The target is a bacterial molybdopterin oxidoreductase.

Target sequence: MEKEMICIVCPVGCHISVNTETYEVKGNSCPRGEVYGKEELTAPKRVVTSTVKIKNALDKRCPVKTEKSIPKELNFKLMDELKNIELIAPVKRGDIVIKNVFNTGVDVVVTKDM

Starting binder sequence: SRRRMFRLMEEAARKLGMDASGAIRRLRRMDASDEDLIGEFIYFLFNNAKSEALEERIDKAAKELWRRVFN

Predicted complex (target, then binder):
């Protein structure tokens, strides 16, 4: 199984693939792309779930989550950023709360219609 | 482990003086990830809090729960 990603270590922006079992990297133009691909695959990541404030709804808080996992060291930073957000109902599941959070390529989205 | 996660949820609710026993029983039956279960638990706590002071305590408890389960 292979995972596709964009190498961001230089302006070239190589499209690379990393084998999830062997960690072999293909498509990189330089050795730094190989290191990047291996590190992205092995770094601990986790989906973050939390809440934000919401007005005009029956409940006071709206559940949100990252659409995909993000680097684990960003978890509490995200939770702190979410404290500063207030939505106004109605909202739908999938509505974007934060686009491309911390330049991870991952959106934070609403998980419940409210 | 998931059993440990639920024990930590029970501990957190007890320390907050909140009754989450029904919510936790429901969460035990859900086919969901640990992240989704913690998210549902925190959502329950916030929306059943009766004061801003309790909400501040819940915010701290949520970070502690997250740390103890996933770190």
């Amino acid at each position: 199984m292979e995972k596709e990603m964009i190498c961001i270590v230089c302006p070239v922006g190589c499209h690379i693939s990393v084998n999830t079992e062997t960690y072999e990297v293909k498509g990189n133009s330089c050795p730094r792309g190989e290191v990047y691909g291996k590190e992205e695959l092995t770094a601990p990541k986790r989906v973050v779930t939390s809440t934000v404030k919401i007005k005009n709804a029956l409940d006071k808080r709206c559940p949100v989550k990252t659409e995909k996992s993000i680097p684990k060291e960003l978890n509490f930073k995200l939770m702190d950023e979410l404290k500063n957000i207030e939505l106004i109902a109605p909202v739908k599941r999938g509505d974007i709360v934060i686009k491309n959070v911390f330049n991870t390529g991952v959106d934070v989205v609403v998980t419940k219609d409210m | 482990s998931r059993r440990r996660m639920f024990r930590l949820m029970e501990e957190a609710a007890r320390k907050l003086g909140m009754d989450a026993s029904g919510a936790i029983r429901r969460l035990r039956r859900m086919d969901a990830s640990d992240e989704d279960l913690i998210g549902e638990f925190i959502y329950f706590l916030f929306n059943n809090a009766k004061s801003e002071a309790l909400e501040e305590r819940i915010d701290k408890a949520a970070k502690e729960l997250w740390r103890r389960v996933f770190n």

All structures and binding outcomes here are computed predictions about the interface, and none has been checked by experiment.

The first candidate changes Asp59 to Phe in helix 4 of the binder and is predicted to bind worse. The aspartate forms a salt bridge with target Lys83, whereas the ring lies against target Met79, Asp80 and Lys83. Binder Glu56 takes over the salt bridge, but binder Lys63 loses its contact with target Met79, so the ring may simply be displacing a useful neighbor.

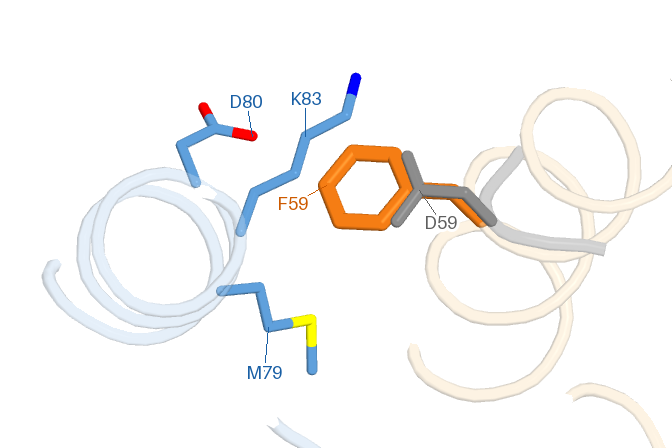
Binder Asp59 to Phe beside target Met79, Asp80 and Lys83, with the old side chain gray, the new one orange and target residues blue. Throughout, dashed lines are the polar contacts of just the one model drawn; the text follows the consensus of the predictions, so the two can differ.

With Asn47 to Asp in helix 3, the binder is predicted to bind far worse. The neutral amide rests against target Asp59 and Arg61 and hydrogen bonds to the backbone of target Lys60 and Arg61. Aspartate loses those bonds and puts a negative charge beside target Asp59, which probably repels it.

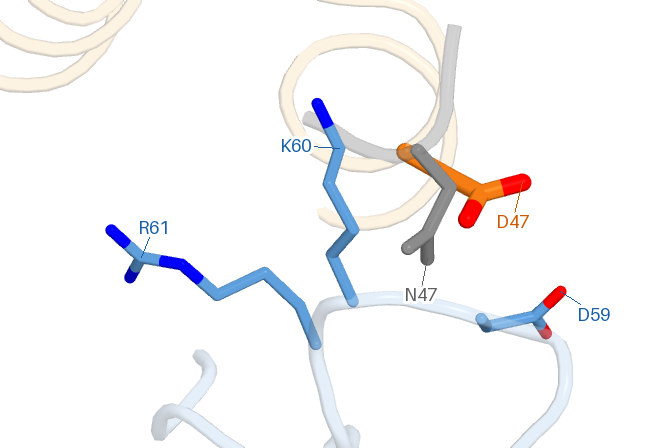
Binder Asn47 to Asp, with target Asp59, Lys60 and Arg61.

Shortening Glu55 to Asp in helix 4 gives a candidate that is predicted to bind better. The charge is preserved, but its salt bridge moves from target Lys60 to Arg61, and the backbone of binder Phe46 gains a hydrogen bond to target Lys60. The shorter acid may fit this basic loop more comfortably. This candidate becomes the parent sequence, on which further changes are made.

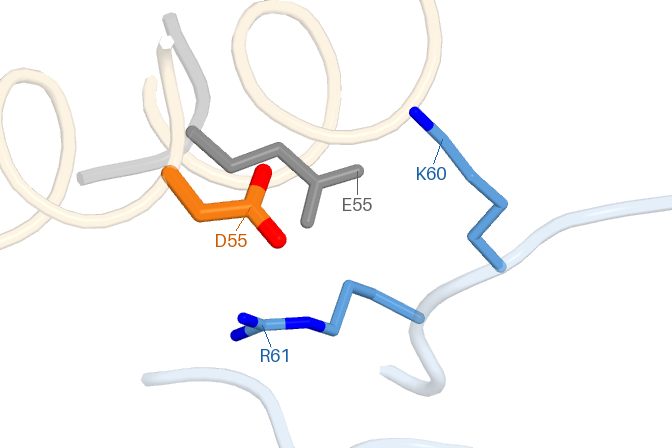
Binder Glu55 to Asp, with target Lys60 and Arg61.

The next candidate combines Asp59 to Phe with Arg67 to Lys, both in helix 4, and is predicted to bind worse. The ring adds contact with target Arg61 to the existing one with Lys83, while binder Asp55 loses its salt bridge. Lys67 only grazes target Phe76, against which the arginine rests. Either change could be responsible.

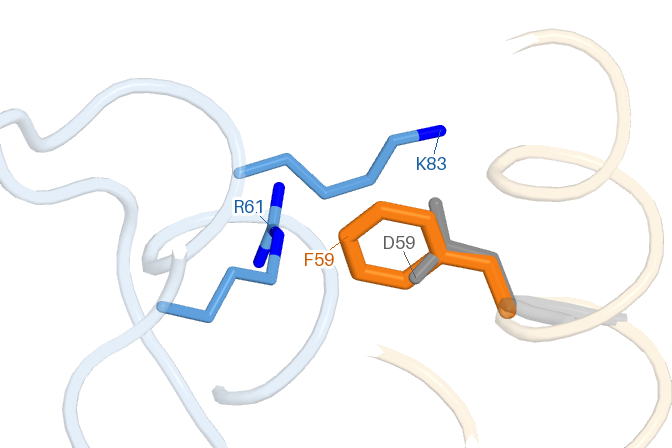
Binder Asp59 to Phe, with target Arg61 and Lys83.

Changing Ser21 to Glu in helix 2 leaves predicted binding about the same. Neither side chain makes lasting contact with the target, and the change is not kept.

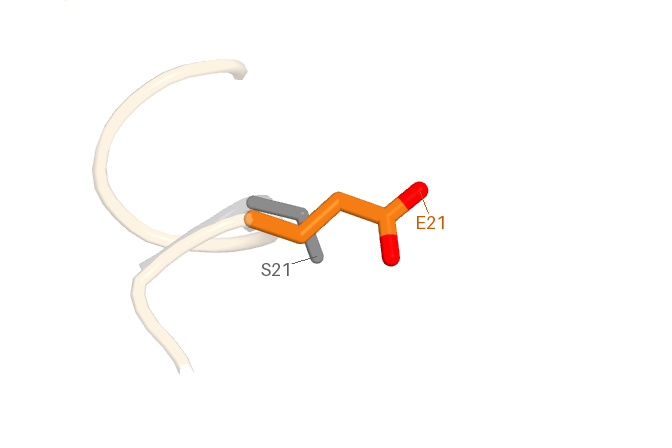
Binder Ser21 to Glu, with no target residue near enough to draw.

A candidate carrying Tyr43 to Ser in helix 3 and Glu52 to Asp in helix 4 is predicted to bind far worse. Tyrosine lies against target Pro63 and hydrogen bonds to target Asp59 and Lys112, whereas serine hardly reaches the surface. Asp52 turns a glancing contact with target Lys60 into a salt bridge, so the missing tyrosine is the likelier cause, although the changes are not tested separately.

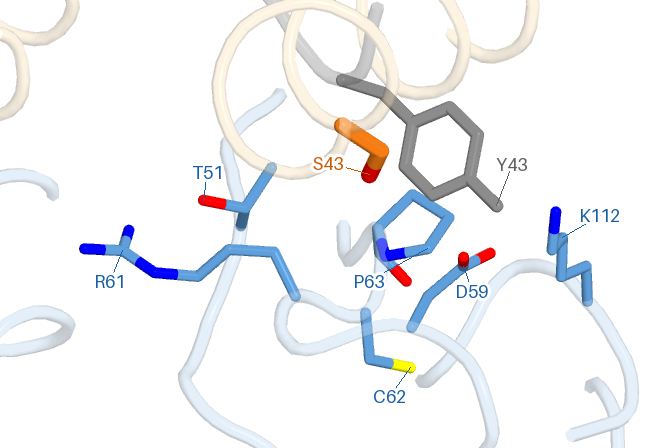
Binder Tyr43 to Ser, with target Thr51, Asp59, Arg61, Cys62, Pro63 and Lys112.

After Glu35 to Gly in helix 3, the binder is predicted to bind far worse. Glutamate sits against target Arg46 and Val47 and pairs its charge with the arginine. Glycine keeps only the backbone hydrogen bond to target Thr49. Binder Trp66 also loses contact with target Arg46, suggesting that the glutamate helps position that arginine.

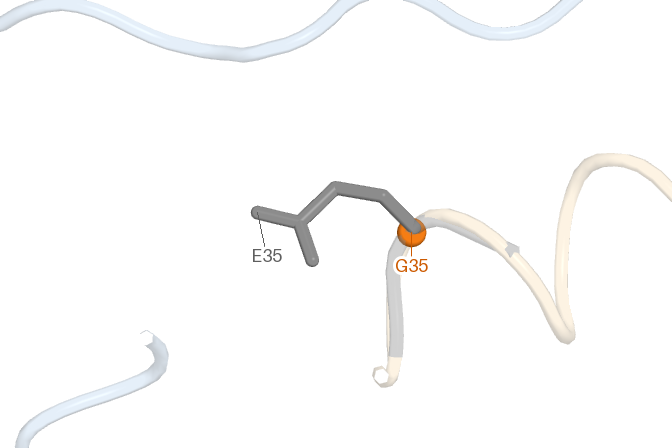
Binder Glu35 to Gly, with the old binder overlaid on the new pose and no target residue near enough to draw.

Changing Glu35 to Ser yields a candidate that is predicted to bind worse. The backbone bond to target Thr49 survives, but the contacts with target Arg46 and Val47 disappear. A small polar group apparently cannot replace a long, charged one.

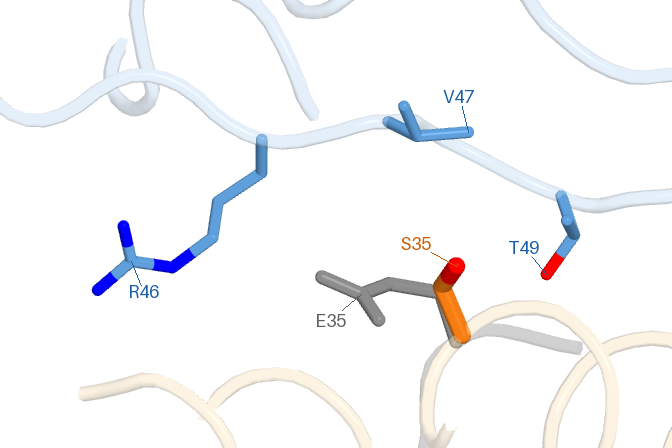
Binder Glu35 to Ser, with target Arg46, Val47 and Thr49.

When Glu35 to Val is paired with Phe70 to His, near the end of helix 4, the binder is predicted to bind far worse. Valine still touches target Val47 but cannot form a salt bridge. Histidine only brushes target Arg46 and Lys72, where Phe70 provides packing and a backbone hydrogen bond, respectively. Both changes withdraw contact from target Arg46 and may share the cost.

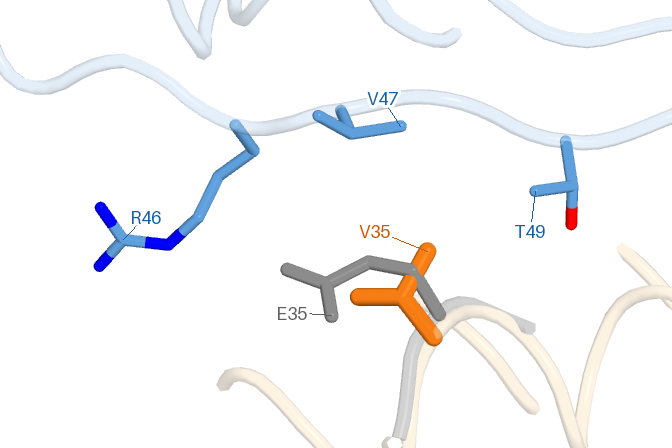
Binder Glu35 to Val, with target Arg46, Val47 and Thr49.

The candidate with Arg14 to Lys in helix 1 and Ala62 to Gln in helix 4 is predicted to bind better. Position 14 has no steady target contact before or after. Neither does Ala62, but the longer glutamine hydrogen bonds to target Ser50 and the backbone of target Thr49, and leans on target Met79. These contacts make Gln62 the more plausible contributor, though it is not tested alone. Both changes enter the parent sequence.

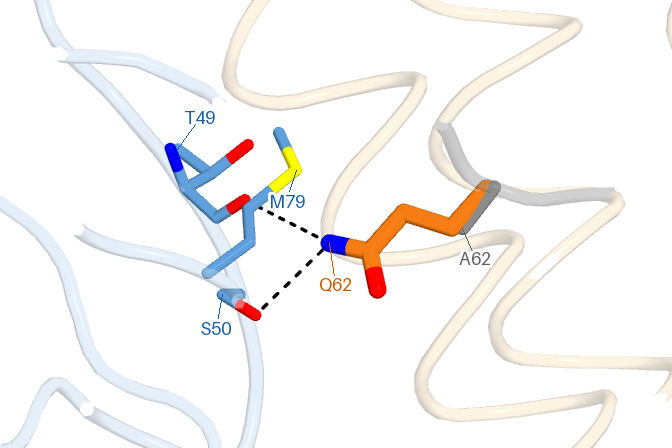
Binder Ala62 to Gln, with target Thr49, Ser50 and Met79.

Shortening Glu35 to Asp produces a binder that is predicted to bind far worse. Aspartate touches target Val47 and retains the backbone bond to target Thr49, but loses the packing and salt bridge with target Arg46. Because the charge is unchanged, reach appears to be essential here.

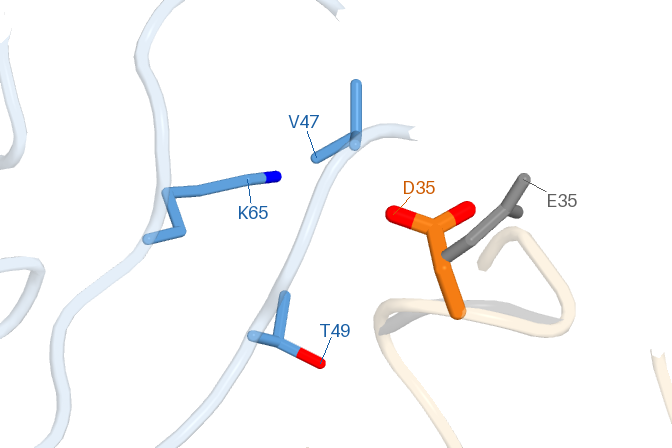
Binder Glu35 to Asp, with target Val47, Thr49 and Lys65, and the old binder overlaid on the new pose.

Together, Phe46 to Val in helix 3 and Glu52 to Phe make little difference to predicted binding. Valine preserves the contact with target Arg61 and adds a backbone hydrogen bond to target Lys60. Position 52 gives up its faint contact with that lysine, and binder Asp55 loses its salt bridge to target Arg61. Gains and losses may cancel, and neither change is kept.

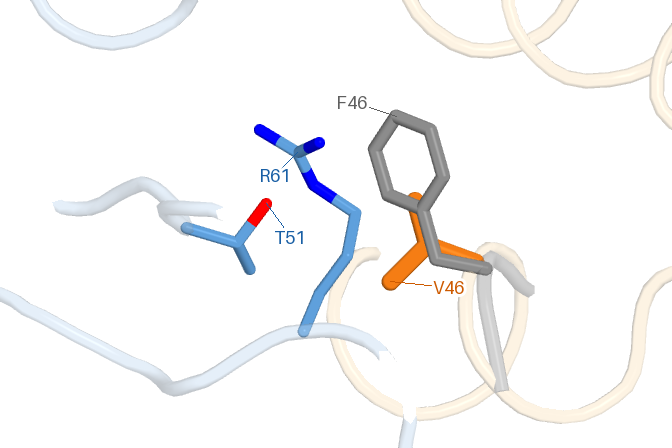
Binder Phe46 to Val, with target Thr51 and Arg61.

With Asp59 to Phe made in the current parent sequence, the candidate is predicted to bind better. The ring lies against target Arg61 and Lys83, whose long side chains offer nonpolar surface. Binder Glu56 replaces the aspartate's salt bridge to target Lys83, binder Glu35 regains contact with target Val47, and binder Asp55 releases target Arg61.

The surrounding sequence seems to matter, since both earlier candidates with Phe59 fare worse than their parents. Perhaps binder Gln62, now beside target Met79, helps the ring settle. The contacts do not fully explain the reversal, because the ring has the same partners when combined with Arg67 to Lys. Phe59 joins the parent sequence.

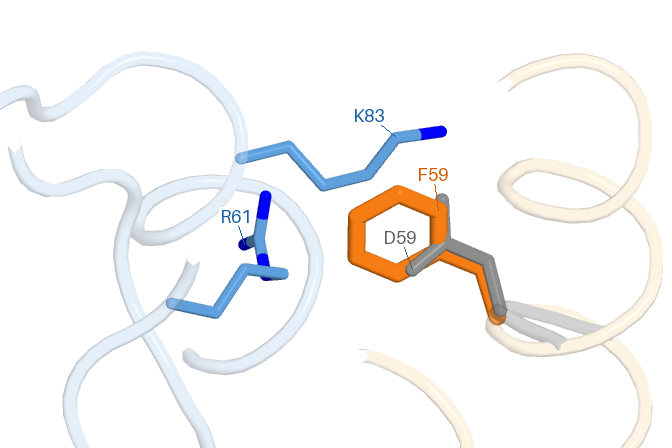
Binder Asp59 to Phe, with target Arg61 and Lys83.

Enlarging Glu35 to Trp gives a binder that is predicted to bind worse. The indole rests on target Val47 and Thr49, but target Arg46 loses both the salt bridge and its contact with binder Trp66. The backbone bond from binder Phe70 to target Lys72 also goes. Bulk seems a poor substitute for the charge pair.

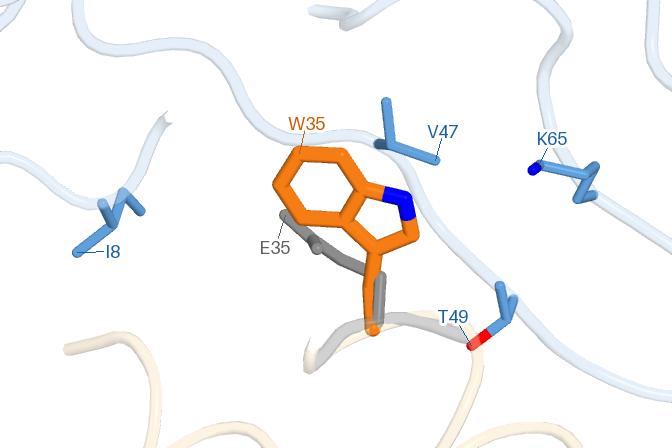
Binder Glu35 to Trp, with target Ile8, Val47, Thr49 and Lys65, and the old binder overlaid on the new pose.

A candidate with Phe46 to Ile is predicted to bind about as well as the parent sequence. Like valine, isoleucine maintains contact with target Arg61 and adds a backbone bond to target Lys60, suggesting that an aromatic ring is optional here. The parent sequence keeps Phe46.

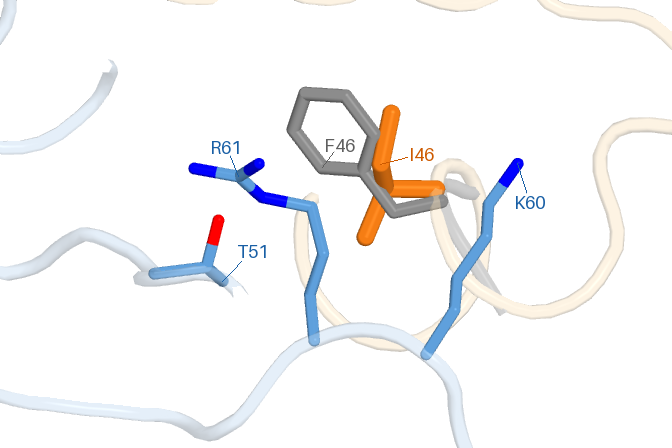
Binder Phe46 to Ile, with target Thr51, Lys60 and Arg61.

Lengthening Asn47 to Gln leaves predicted binding essentially unchanged, and the change is not kept. Glutamine stays against target Asp59 and hydrogen bonds to it, giving up the bonds to the backbone of target Lys60 and Arg61. Those bonds therefore seem replaceable, which supports repulsion as the problem with aspartate at this position.

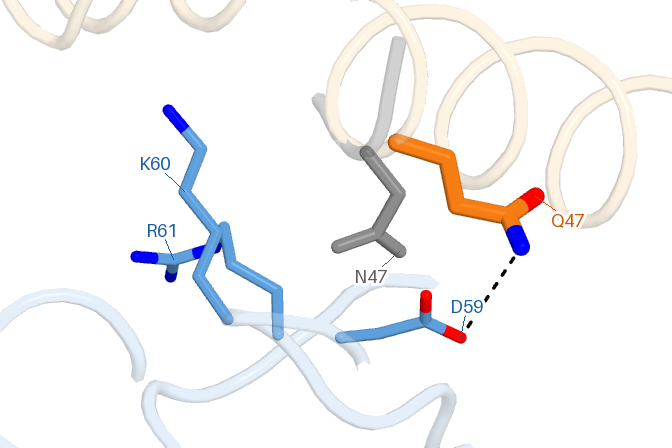
Binder Asn47 to Gln, with target Asp59, Lys60 and Arg61.

With Phe70 to Arg, the binder is predicted to bind worse. A ring resting on target Arg46 gives way to a like charge beside it. Although the new residue's backbone bonds to Arg46, that target residue loses its contacts with binder Glu35 and Trp66, plausibly because repulsion shifts it.

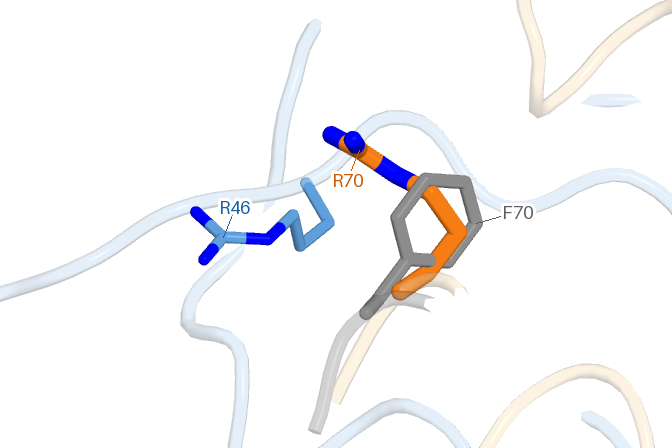
Binder Phe70 to Arg, with target Arg46.

Combining Glu35 to Arg with Phe70 to Val gives a candidate that is predicted to bind far worse. Arg35 lies against target Val47 and Thr49 without the salt bridge to target Arg46, and Val70 offers that arginine a backbone bond in place of packing. Binder Asp36 and Gly39 also lose their links to target Lys65 and Thr49, respectively. Charge reversal may unsettle helix 3, but its effect cannot be separated from the loss of the ring.

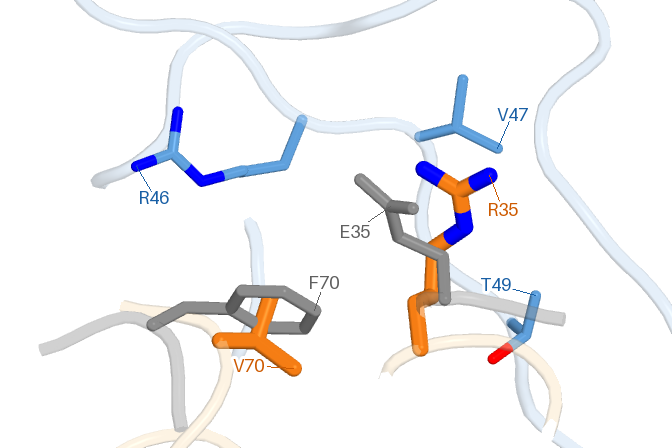
Binder Glu35 to Arg and Phe70 to Val, with target Arg46, Val47 and Thr49.

The best design overall carries Arg14 to Lys, Glu55 to Asp, Asp59 to Phe and Ala62 to Gln. It is predicted to bind far better than the starting binder, and its interface is modelled with confidence.

Final binder sequence: SRRRMFRLMEEAAKKLGMDASGAIRRLRRMDASDEDLIGEFIYFLFNNAKSEALDERIFKAQKELWRRVFN

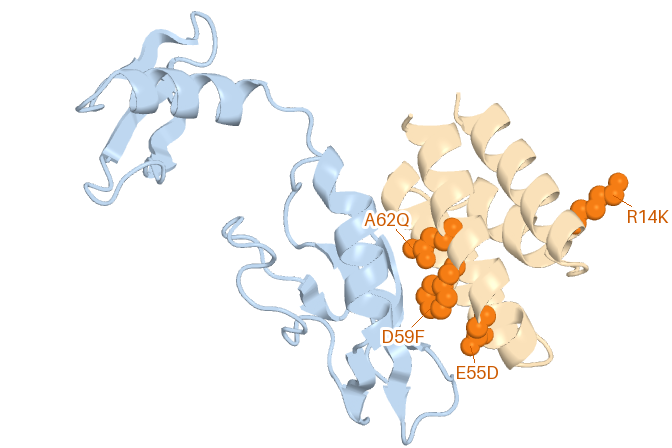
The final complex, with the target pale blue, the binder pale orange and side chains that differ from the start as orange spheres.

The predictions favor a binder that meets this target with helices 3 and 4. Around target Arg46, they call for a glutamate at binder position 35, supported by aromatic Phe70 and by Trp66, which also covers target Phe76 and Met79 but is never varied. Along helix 3, they favor keeping Tyr43, a hydrophobic residue at 46 and a neutral amide at 47. On helix 4, the preferred combination is Gln62 reaching target Thr49 and Ser50, with Phe59 against target Arg61 and Lys83, although that ring helps only in the sequence already carrying Lys14 and Gln62. The binder's acids Asp36, Asp55 and Glu56 complete the final model by pairing with target Lys65, Lys60 and Lys83, respectively.

The predictions argue against shortening or neutralizing binder Glu35, placing an acid beside target Asp59, or bringing a positive charge near target Arg46. Less certainly, since the evidence comes from paired changes, they also disfavor smaller side chains in place of binder Tyr43 and Phe70.